# Designing a minibinder for 7,8-dihydroneopterin aldolase

The surface this binder covers consists mainly of two helices and the loop between them, with hydrophobic side chains in the middle and charged ones around the rim. It belongs to 7,8-dihydroneopterin aldolase, a folate biosynthesis enzyme, here from an unclassified Chloroflexota bacterium. Every structure and binding effect below is a computed prediction, not a measurement.

Target sequence: MTDRIMLQRMRFSGRHGLTAEERLEPQPFEVDVELATNLQPAGVDDDLGLTVDYGRVFEVCRELVEATNFKLLEAIAEGIAHELLREFPVSEVTVRVRKMKPPIPGRLDWAGVEIRRTRSLGDRRREG

Starting 78-residue minibinder: GLRLSIEQADLLMEYAKITGRMNDVYDAIFGLAYVPEEERDEFFAQLREVLENATEEEAIAFMKRRIAYRDEVKRRLQ

Predicted complex (target, then binder):
């Protein structure tokens, strides 16, 4: 499946990182999401019920970044991917999370992670 | 809405570290947005007690009950 829904450069204020300052003070984050699903039925019929509510996708991302306090960008990305796969009938989610002011000495615009998760196989290991 | 304190976030991460069940943490977080602050405070007080005093199996059972409760609350709000 190559069809994707994309939400790009969603901007949120969050408190995430390893330093005390990062955990206490809000910082700028950016999130990208791509959802792999067949878009043809919704497009052919012009039917909102056959596609993904990207307003809800945006809110999932906002809730994870704004409500939580994680040390790692990986934890933010994983939580977003987990919830999107749980809420929507999509085969794959790609999530990118960028910290726009990383506490790294030097000249760097951002630090980020990208993960890709699939629906069926990823959950079996949790039950162990 | 929901804004976890550092202490609350660290308790959830301790659960994940002990149990290996990080997905339970995410399920709990998305559920806590639907309950009043007083119920959120009670949840974290109970989680702290469970992590200090209970077995891994008991901690997992506690978390699963809270996630199931969240699903019931969401159903009532519809």
């Amino acid at each position: 499946m190559t069809d994707r829904i994309m939400l790009q450069r969603m901007r949120f204020s969050g408190r995430h990182g390893l330093t005390a300052e990062e955990r206490l003070e809000p910082q700028p984050f950016e999130v990208d999401v791509e959802l792999a699903t067949n878009l043809q039925p919704a497009g052919v019929d012009d039917d909102l019920g056959l596609t993904v509510d990207y307003g809800r996708v945006f809110e999932v991302c906002r809730e994870l970044v704004e409500a939580t306090n994680f040390k790692l960008l990986e934890a933010i990305a994983e939580g977003i991917a987990h919830e999107l796969l749980r809420e929507f009938p999509v085969s794959e989610v790609t999530v990118r999370v960028r910290k726009m002011k990383p506490p790294i000495p030097g000249r760097l615009d951002w630090a980020g992670v990208e993960i890709r998760r699939t629906r069926s196989l990823g959950d079996r290991r949790r039950e162990g | 809405g929901l804004r976890l304190s550092i202490e609350q976030a660290d308790l959830l991460m301790e659960y994940a570290k002990i149990t290996g069940r990080m997905n339970d943490v995410y399920d709990a977080i998305f559920g806590l947005a639907y309950v009043p602050e007083e119920e959120r405070d009670e949840f974290f007080a109970q989680l702290r007690e469970v992590l200090e005093n209970a077995t891994e199996e008991e901690a997992i059972a506690f978390m699963k009950r809270r996630i199931a409760y969240r699903d019931e609350v969401k159903r009532r709000l519809q």

The binder meets the target mostly through its opening loop and first two helices. Each trial alters the best design so far and is compared with it.

## Trial 1: L4N/R21K

Both changes fall in binder loops. L4 forms a backbone-to-backbone hydrogen bond with target A67, while R21 has no lasting target contact. Predicted binding is much weaker, and the variant cannot be placed reliably. Asparagine may favor a different loop shape, but neither change is tested alone.

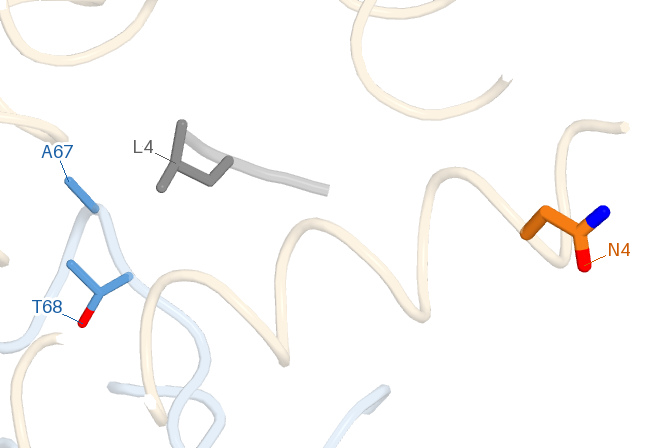
L4N is overlaid on the earlier pose near target A67 and T68, with the old side chain gray, the new one orange and target residues blue. These views use one predicted model apiece and draw its polar contacts as dashes; the description keeps to bonds found in a majority of the models.

## Trial 2: N23M/Y26R

On binder helix 2, N23 touches target H82 and R126. Binder Y26 lies against target F70, E78, G79 and H82, and hydrogen-bonds to the A75 backbone. Predicted affinity falls sharply, and no dependable binding arrangement emerges. Flexible, charged arginine is probably a poor substitute for the ring, though N23M may contribute.

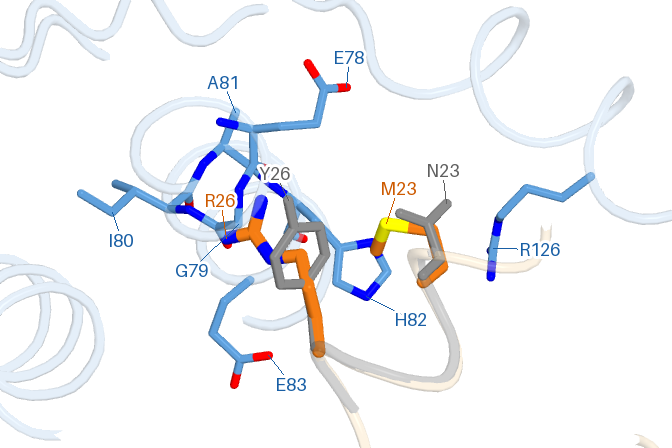
Y26R and N23M are overlaid on the earlier pose beside target E78 through E83 and R126.

## Trial 3: N23E/D27S

Binder N23 rests against target H82 and R126. One turn along, D27 hydrogen-bonds to target H82 and sits near the similarly charged E83. Predicted binding is weaker. The glutamate still meets H82, but the serine only grazes it, so the lost hydrogen bond may outweigh any relief from repulsion.

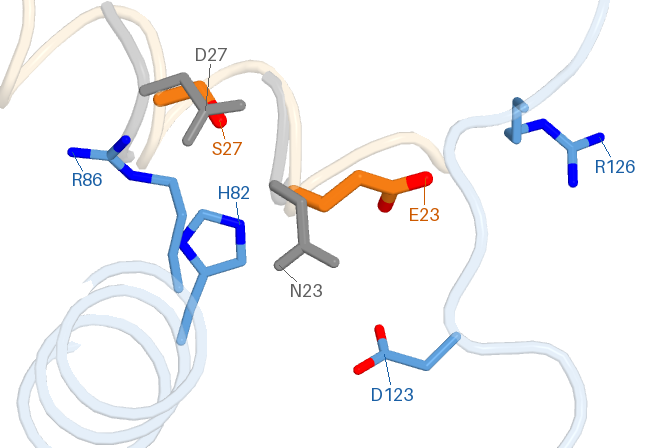
D27S and N23E appear with target H82, R86, D123 and R126.

## Trial 4: A9M

A9, on binder helix 1, touches only target N69. Predicted affinity rises, and A9M is carried forward. Methionine reaches across target T68, N69 and F70, probably covering loop surface that alanine leaves open. Elsewhere, binder Y34 gains a hydrogen bond to target R56, and binder K74 a salt bridge to target E87.

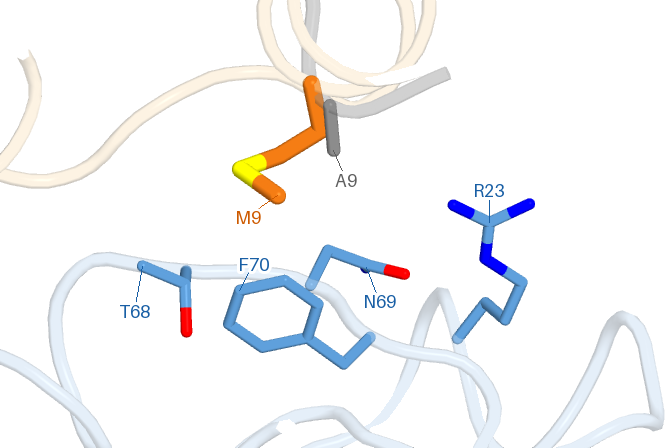
A9M is shown with target R23, T68, N69 and F70.

## Trial 5: L2Y/N23T

L2, in the binder's opening loop, touches target A67, and binder N23 touches target H82. Predicted binding is about the same, so neither change is kept. Both new residues retain those partners, although binder M13 loses contact with target F70 and binder R3 gains one with target A67. Both positions seem to allow some variety.

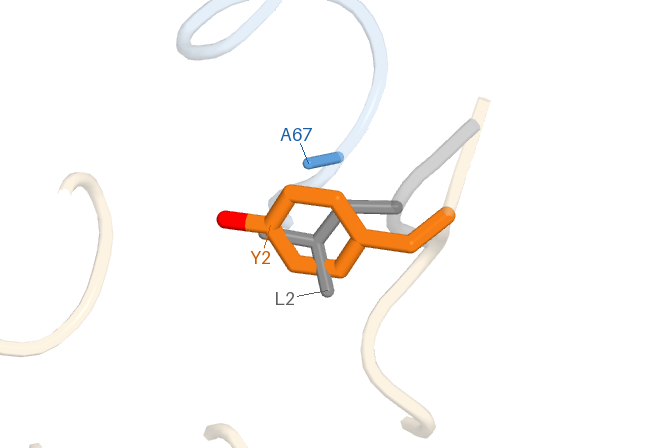
L2Y is shown beside target A67.

## Trial 6: Y15W

Y15 sits on binder helix 1 without consistently touching the target. Predicted affinity falls steeply, leaving no trustworthy placement. Interface contacts do not explain this; the larger ring might disturb the binder's own fold.

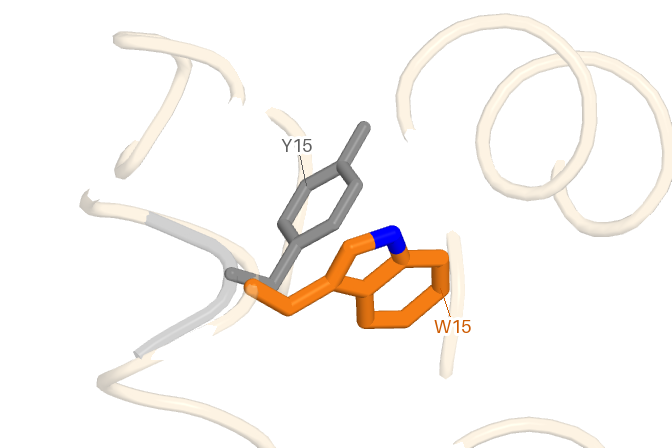
Y15W is overlaid on the earlier pose, with no target residue near enough to draw.

## Trial 7: Y26T/I29Q

Binder Y26 contacts target F70, E78, G79, H82 and the A75 backbone, while I29, on the same helix, leans on target T68. Predicted binding is far weaker, and the binder's position becomes uncertain. Shrinking the aromatic residue and making its neighbor polar probably strips away central packing, though their effects cannot be separated.

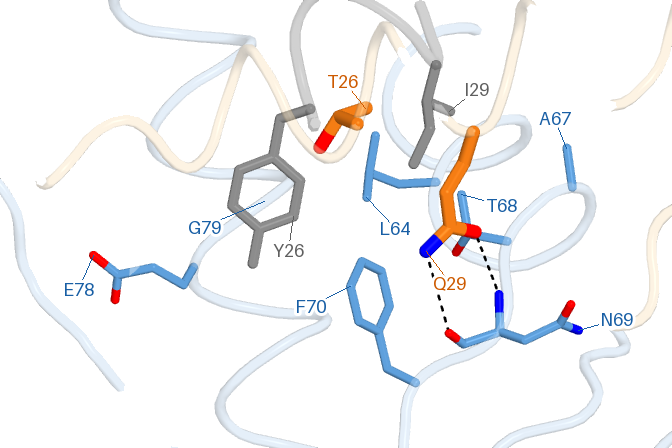
Y26T and I29Q appear with target residues including L64, T68, F70, E78 and G79.

## Trial 8: L4Q/K74A

Binder L4 bonds through its backbone to target A67. K74, on binder helix 4, forms a salt bridge with target E87 near the positive R86. Predicted affinity falls. Neither new residue holds a target contact, and binder L2 also leaves A67. A loosened opening loop, the missing salt bridge or both could be responsible.

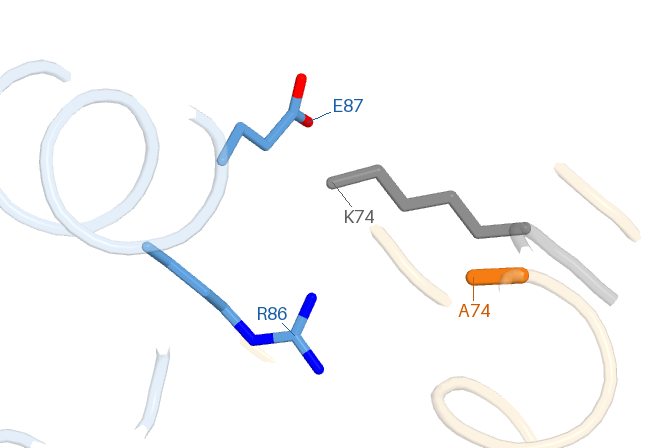
K74A is shown with target R86 and E87.

## Trial 9: R3I/R70K

R3, in the binder's opening loop, lies against target R15, bringing two positive charges together. Binder R70, on helix 4, has no regular target partner. Predicted binding is stronger, and both changes join A9M.

The isoleucine only brushes target R15, E66 and A67, and the lysine makes no lasting contact. However, the backbones of binder L4 and S5 now hydrogen-bond to target N69. Removing the repulsion may help the loop settle, though this trial isolates neither change.

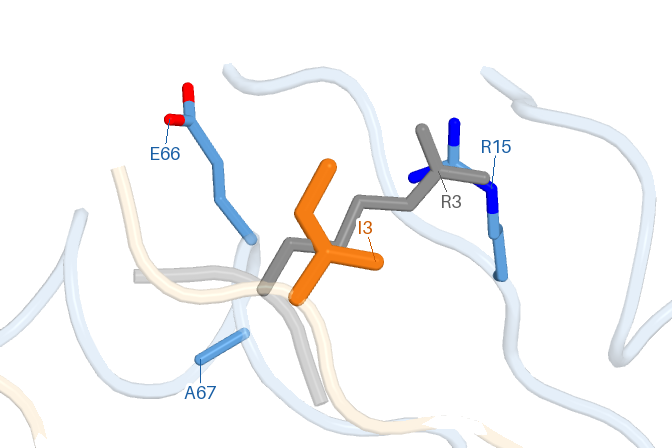
R3I appears with target R15, E66 and A67.

## Trial 10: Q46E/K64E

Binder Q46 and K64, on helices 3 and 4, have no stable contact with the target. Predicted affinity is essentially unchanged, and the pair is not kept. Neither glutamate engages the target, which probably explains why the extra negative charge is tolerated.

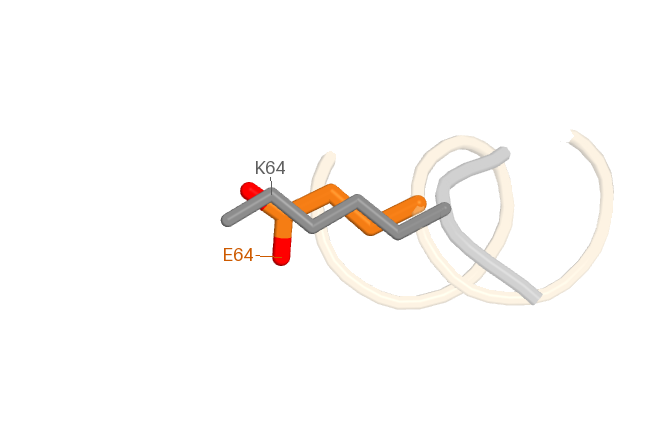
K64E is shown with no target residue close enough to draw.

## Trial 11: I3R/R40Q

Binder I3 lightly touches target R15, E66 and A67, while R40, on binder helix 3, has no lasting partner there. Predicted binding weakens. The restored arginine again meets target R15. The loop's hydrogen bonds to target N69 disappear, as does the bond from binder Y34 to target R56. Renewed repulsion is plausible, but R40Q may also matter.

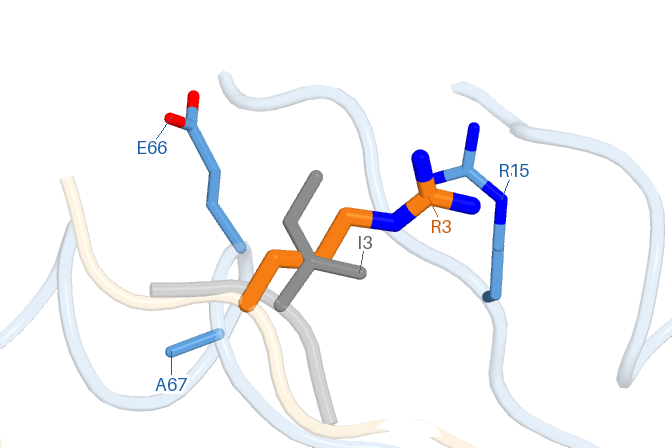
I3R is shown near target R15, E66 and A67.

## Trial 12: D10G

D10, on binder helix 1, forms a salt bridge with target R23. Predicted affinity holds about level, and D10 stays. Glycine makes no target contact, and binder Y34 loses its bond to target R56. The salt bridge apparently adds little, perhaps because water competes for both charges.

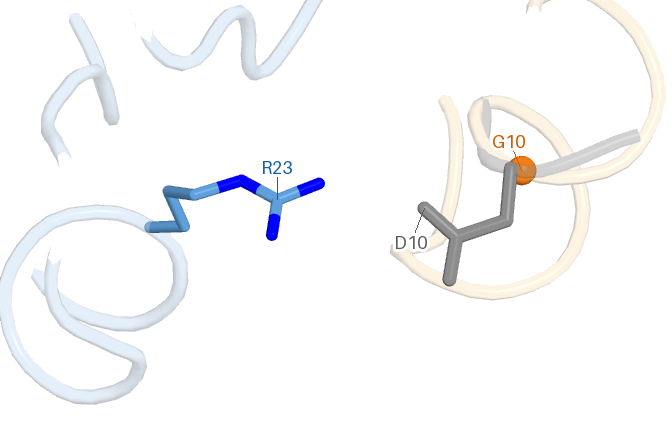
D10G is shown beside target R23.

## Trial 13: M22T

M22, on binder helix 2, rests against the ring of target F70. With this single change, predicted binding is much weaker. Threonine no longer keeps contact with the target, suggesting that this position needs a long, nonpolar side chain to reach the ring.

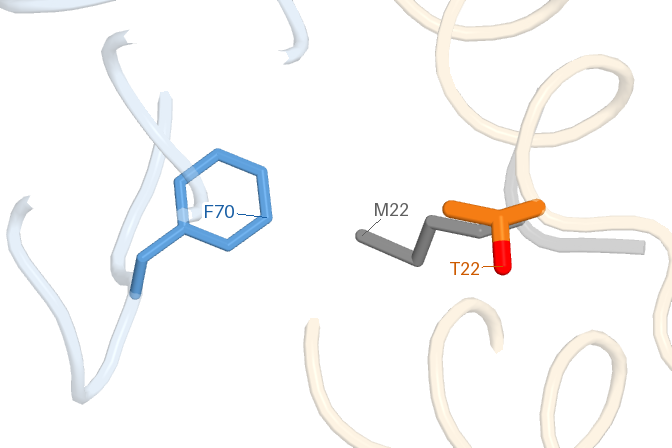
M22T appears with target F70.

## Trial 14: I3R/Q46E

Binder I3 skims target R15, E66 and A67, and binder Q46 lies outside the interface. Predicted affinity falls. Arginine returns to target R15, the glutamate contacts nothing on the target, and the same hydrogen bonds vanish as in trial 11. Since the pair containing Q46E was neutral in trial 10, I3R is the likelier cause in this background.

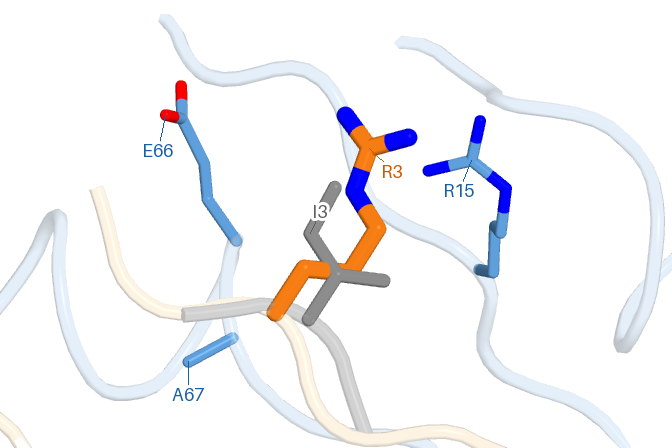
I3R is drawn with target R15, E66 and A67.

## Trial 15: L2Y/Y26L

Binder L2 touches target A67, while binder Y26 spans target F70, E78, G79 and H82 and bonds to A75. Predicted binding is far weaker. The new tyrosine keeps the A67 contact, but the leucine reaches only G79 and H82. L2Y was tolerated in trial 5, which points to the loss of Y26's ring and hydroxyl.

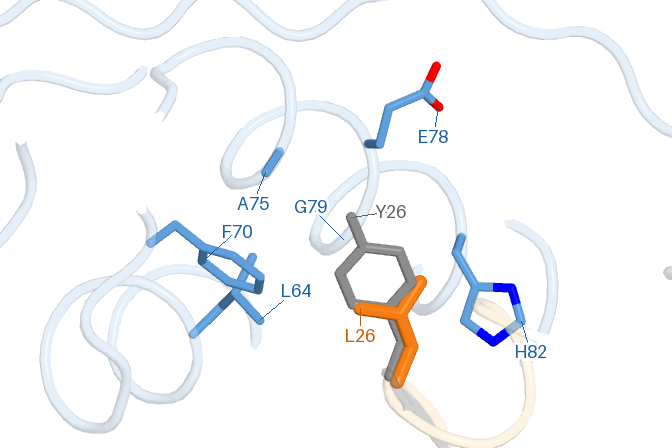
Y26L appears among target L64, F70, A75, E78, G79 and H82.

## Trial 16: I3Y/F30G

Binder I3 grazes target R15, E66 and A67. F30, on binder helix 2, nestles against target V60, E63, L64 and E83. Predicted affinity falls a long way.

The tyrosine lies against target R15, while glycine scarcely reaches E83. The loop's bonds to target N69 are lost, along with a salt bridge from binder K74 to target E83. Uncovering a hydrophobic patch and putting glycine in a helix are both likely costs, though I3Y may share the blame.

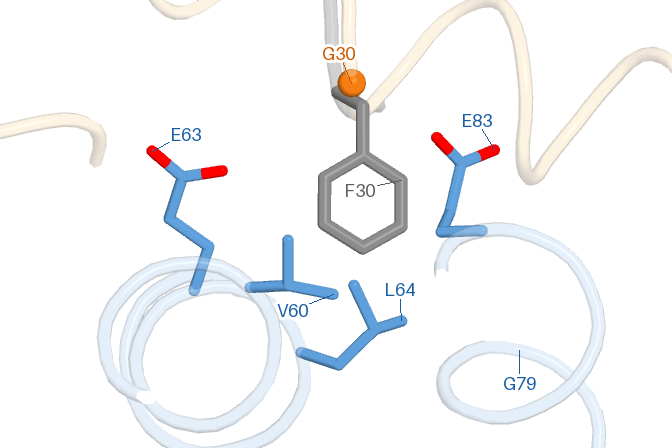
F30G is shown with target V60, E63, L64, G79 and E83.

## Trial 17: N23S/Y26F

Binder N23 touches target H82, and binder Y26 combines its ring contacts with a hydrogen bond to target A75. Predicted binding is weaker. Phenylalanine preserves the ring contacts but cannot make that bond, and serine hardly reaches H82. Bonds to target N69 and R56 also disappear. The milder loss than in other Y26 trials suggests that the ring does much of the work, while the hydroxyl's share cannot be separated from N23S.

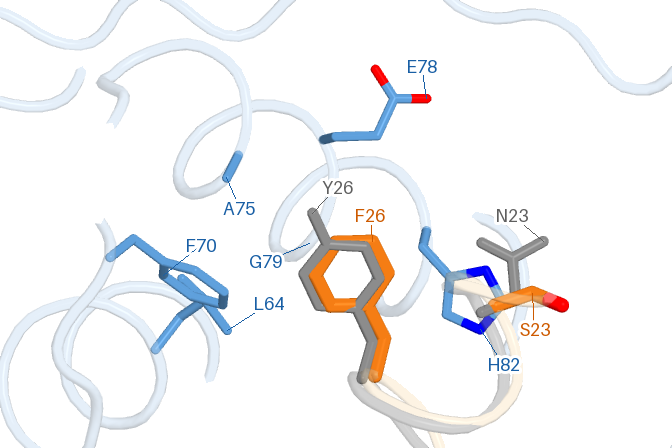
Y26F and N23S appear with target L64, F70, A75, E78, G79 and H82.

## Trial 18: I3R/K70F

Binder I3 makes glancing contact with target R15, E66 and A67, and K70, on binder helix 4, has no consistent target partner. Predicted affinity rises, and both changes are kept.

Arginine again sits against target R15, yet this time the loop's bonds to target N69 survive. Because I3R accompanied losses in trials 11 and 14, K70F is the likely source of the gain. The new phenylalanine has no lasting target contact to explain it; it may steady the binder's own structure.

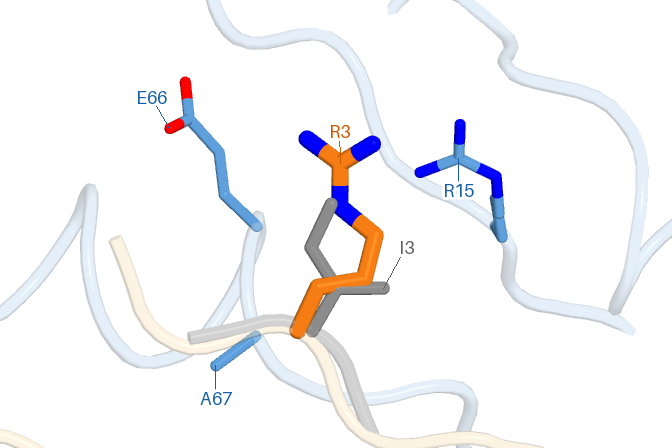
I3R is shown alongside target R15, E66 and A67.

## What this target wants from a binder

The best design overall comes from trial 18: GLRLSIEQMDLLMEYAKITGRMNDVYDAIFGLAYVPEEERDEFFAQLREVLENATEEEAIAFMKRRIAYFDEVKRRLQ

It differs from the start only by A9M/R70F, since position 3 has returned to arginine. Its predicted binding is much stronger than the starting design's, and its interface is modelled with confidence.

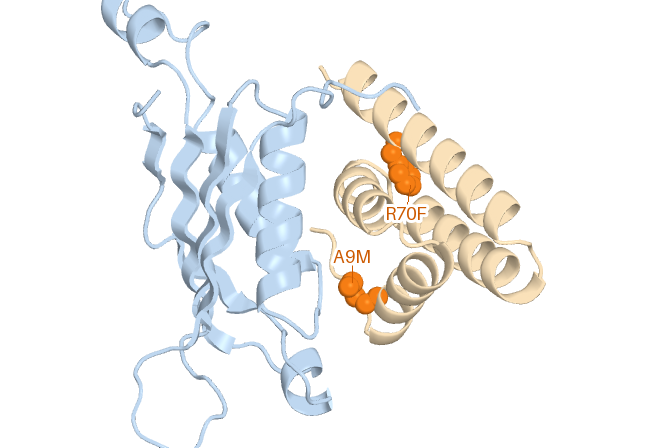
The final complex shows the target in pale blue and the binder in pale orange, with side chains that differ from the start as orange spheres.

The predictions favor hydrophobic coverage of the target's T68 to F70 loop and its flanking helices. On the binder, that means long nonpolar side chains at 9 and 22, and tyrosine at 26 for both packing and a hydrogen bond. Paired changes also support keeping a bulky hydrophobe at 30 and, less clearly, isoleucine at 29 and aspartate at 27.

At the edge, the predictions favor retaining binder L4, with the opening loop's backbone bonded to target A67 and N69. They also prefer phenylalanine to arginine at binder position 70, although it lies off the interface. The best choice at binder position 3 appears to depend on the rest of the design, and positions 2, 10, 46 and 64 seem more forgiving.

The changes to avoid, for predicted affinity, are shortening binder M22 to threonine, removing the rings at 26 or 30, and enlarging Y15 to tryptophan, which shows that a residue can matter without touching the target.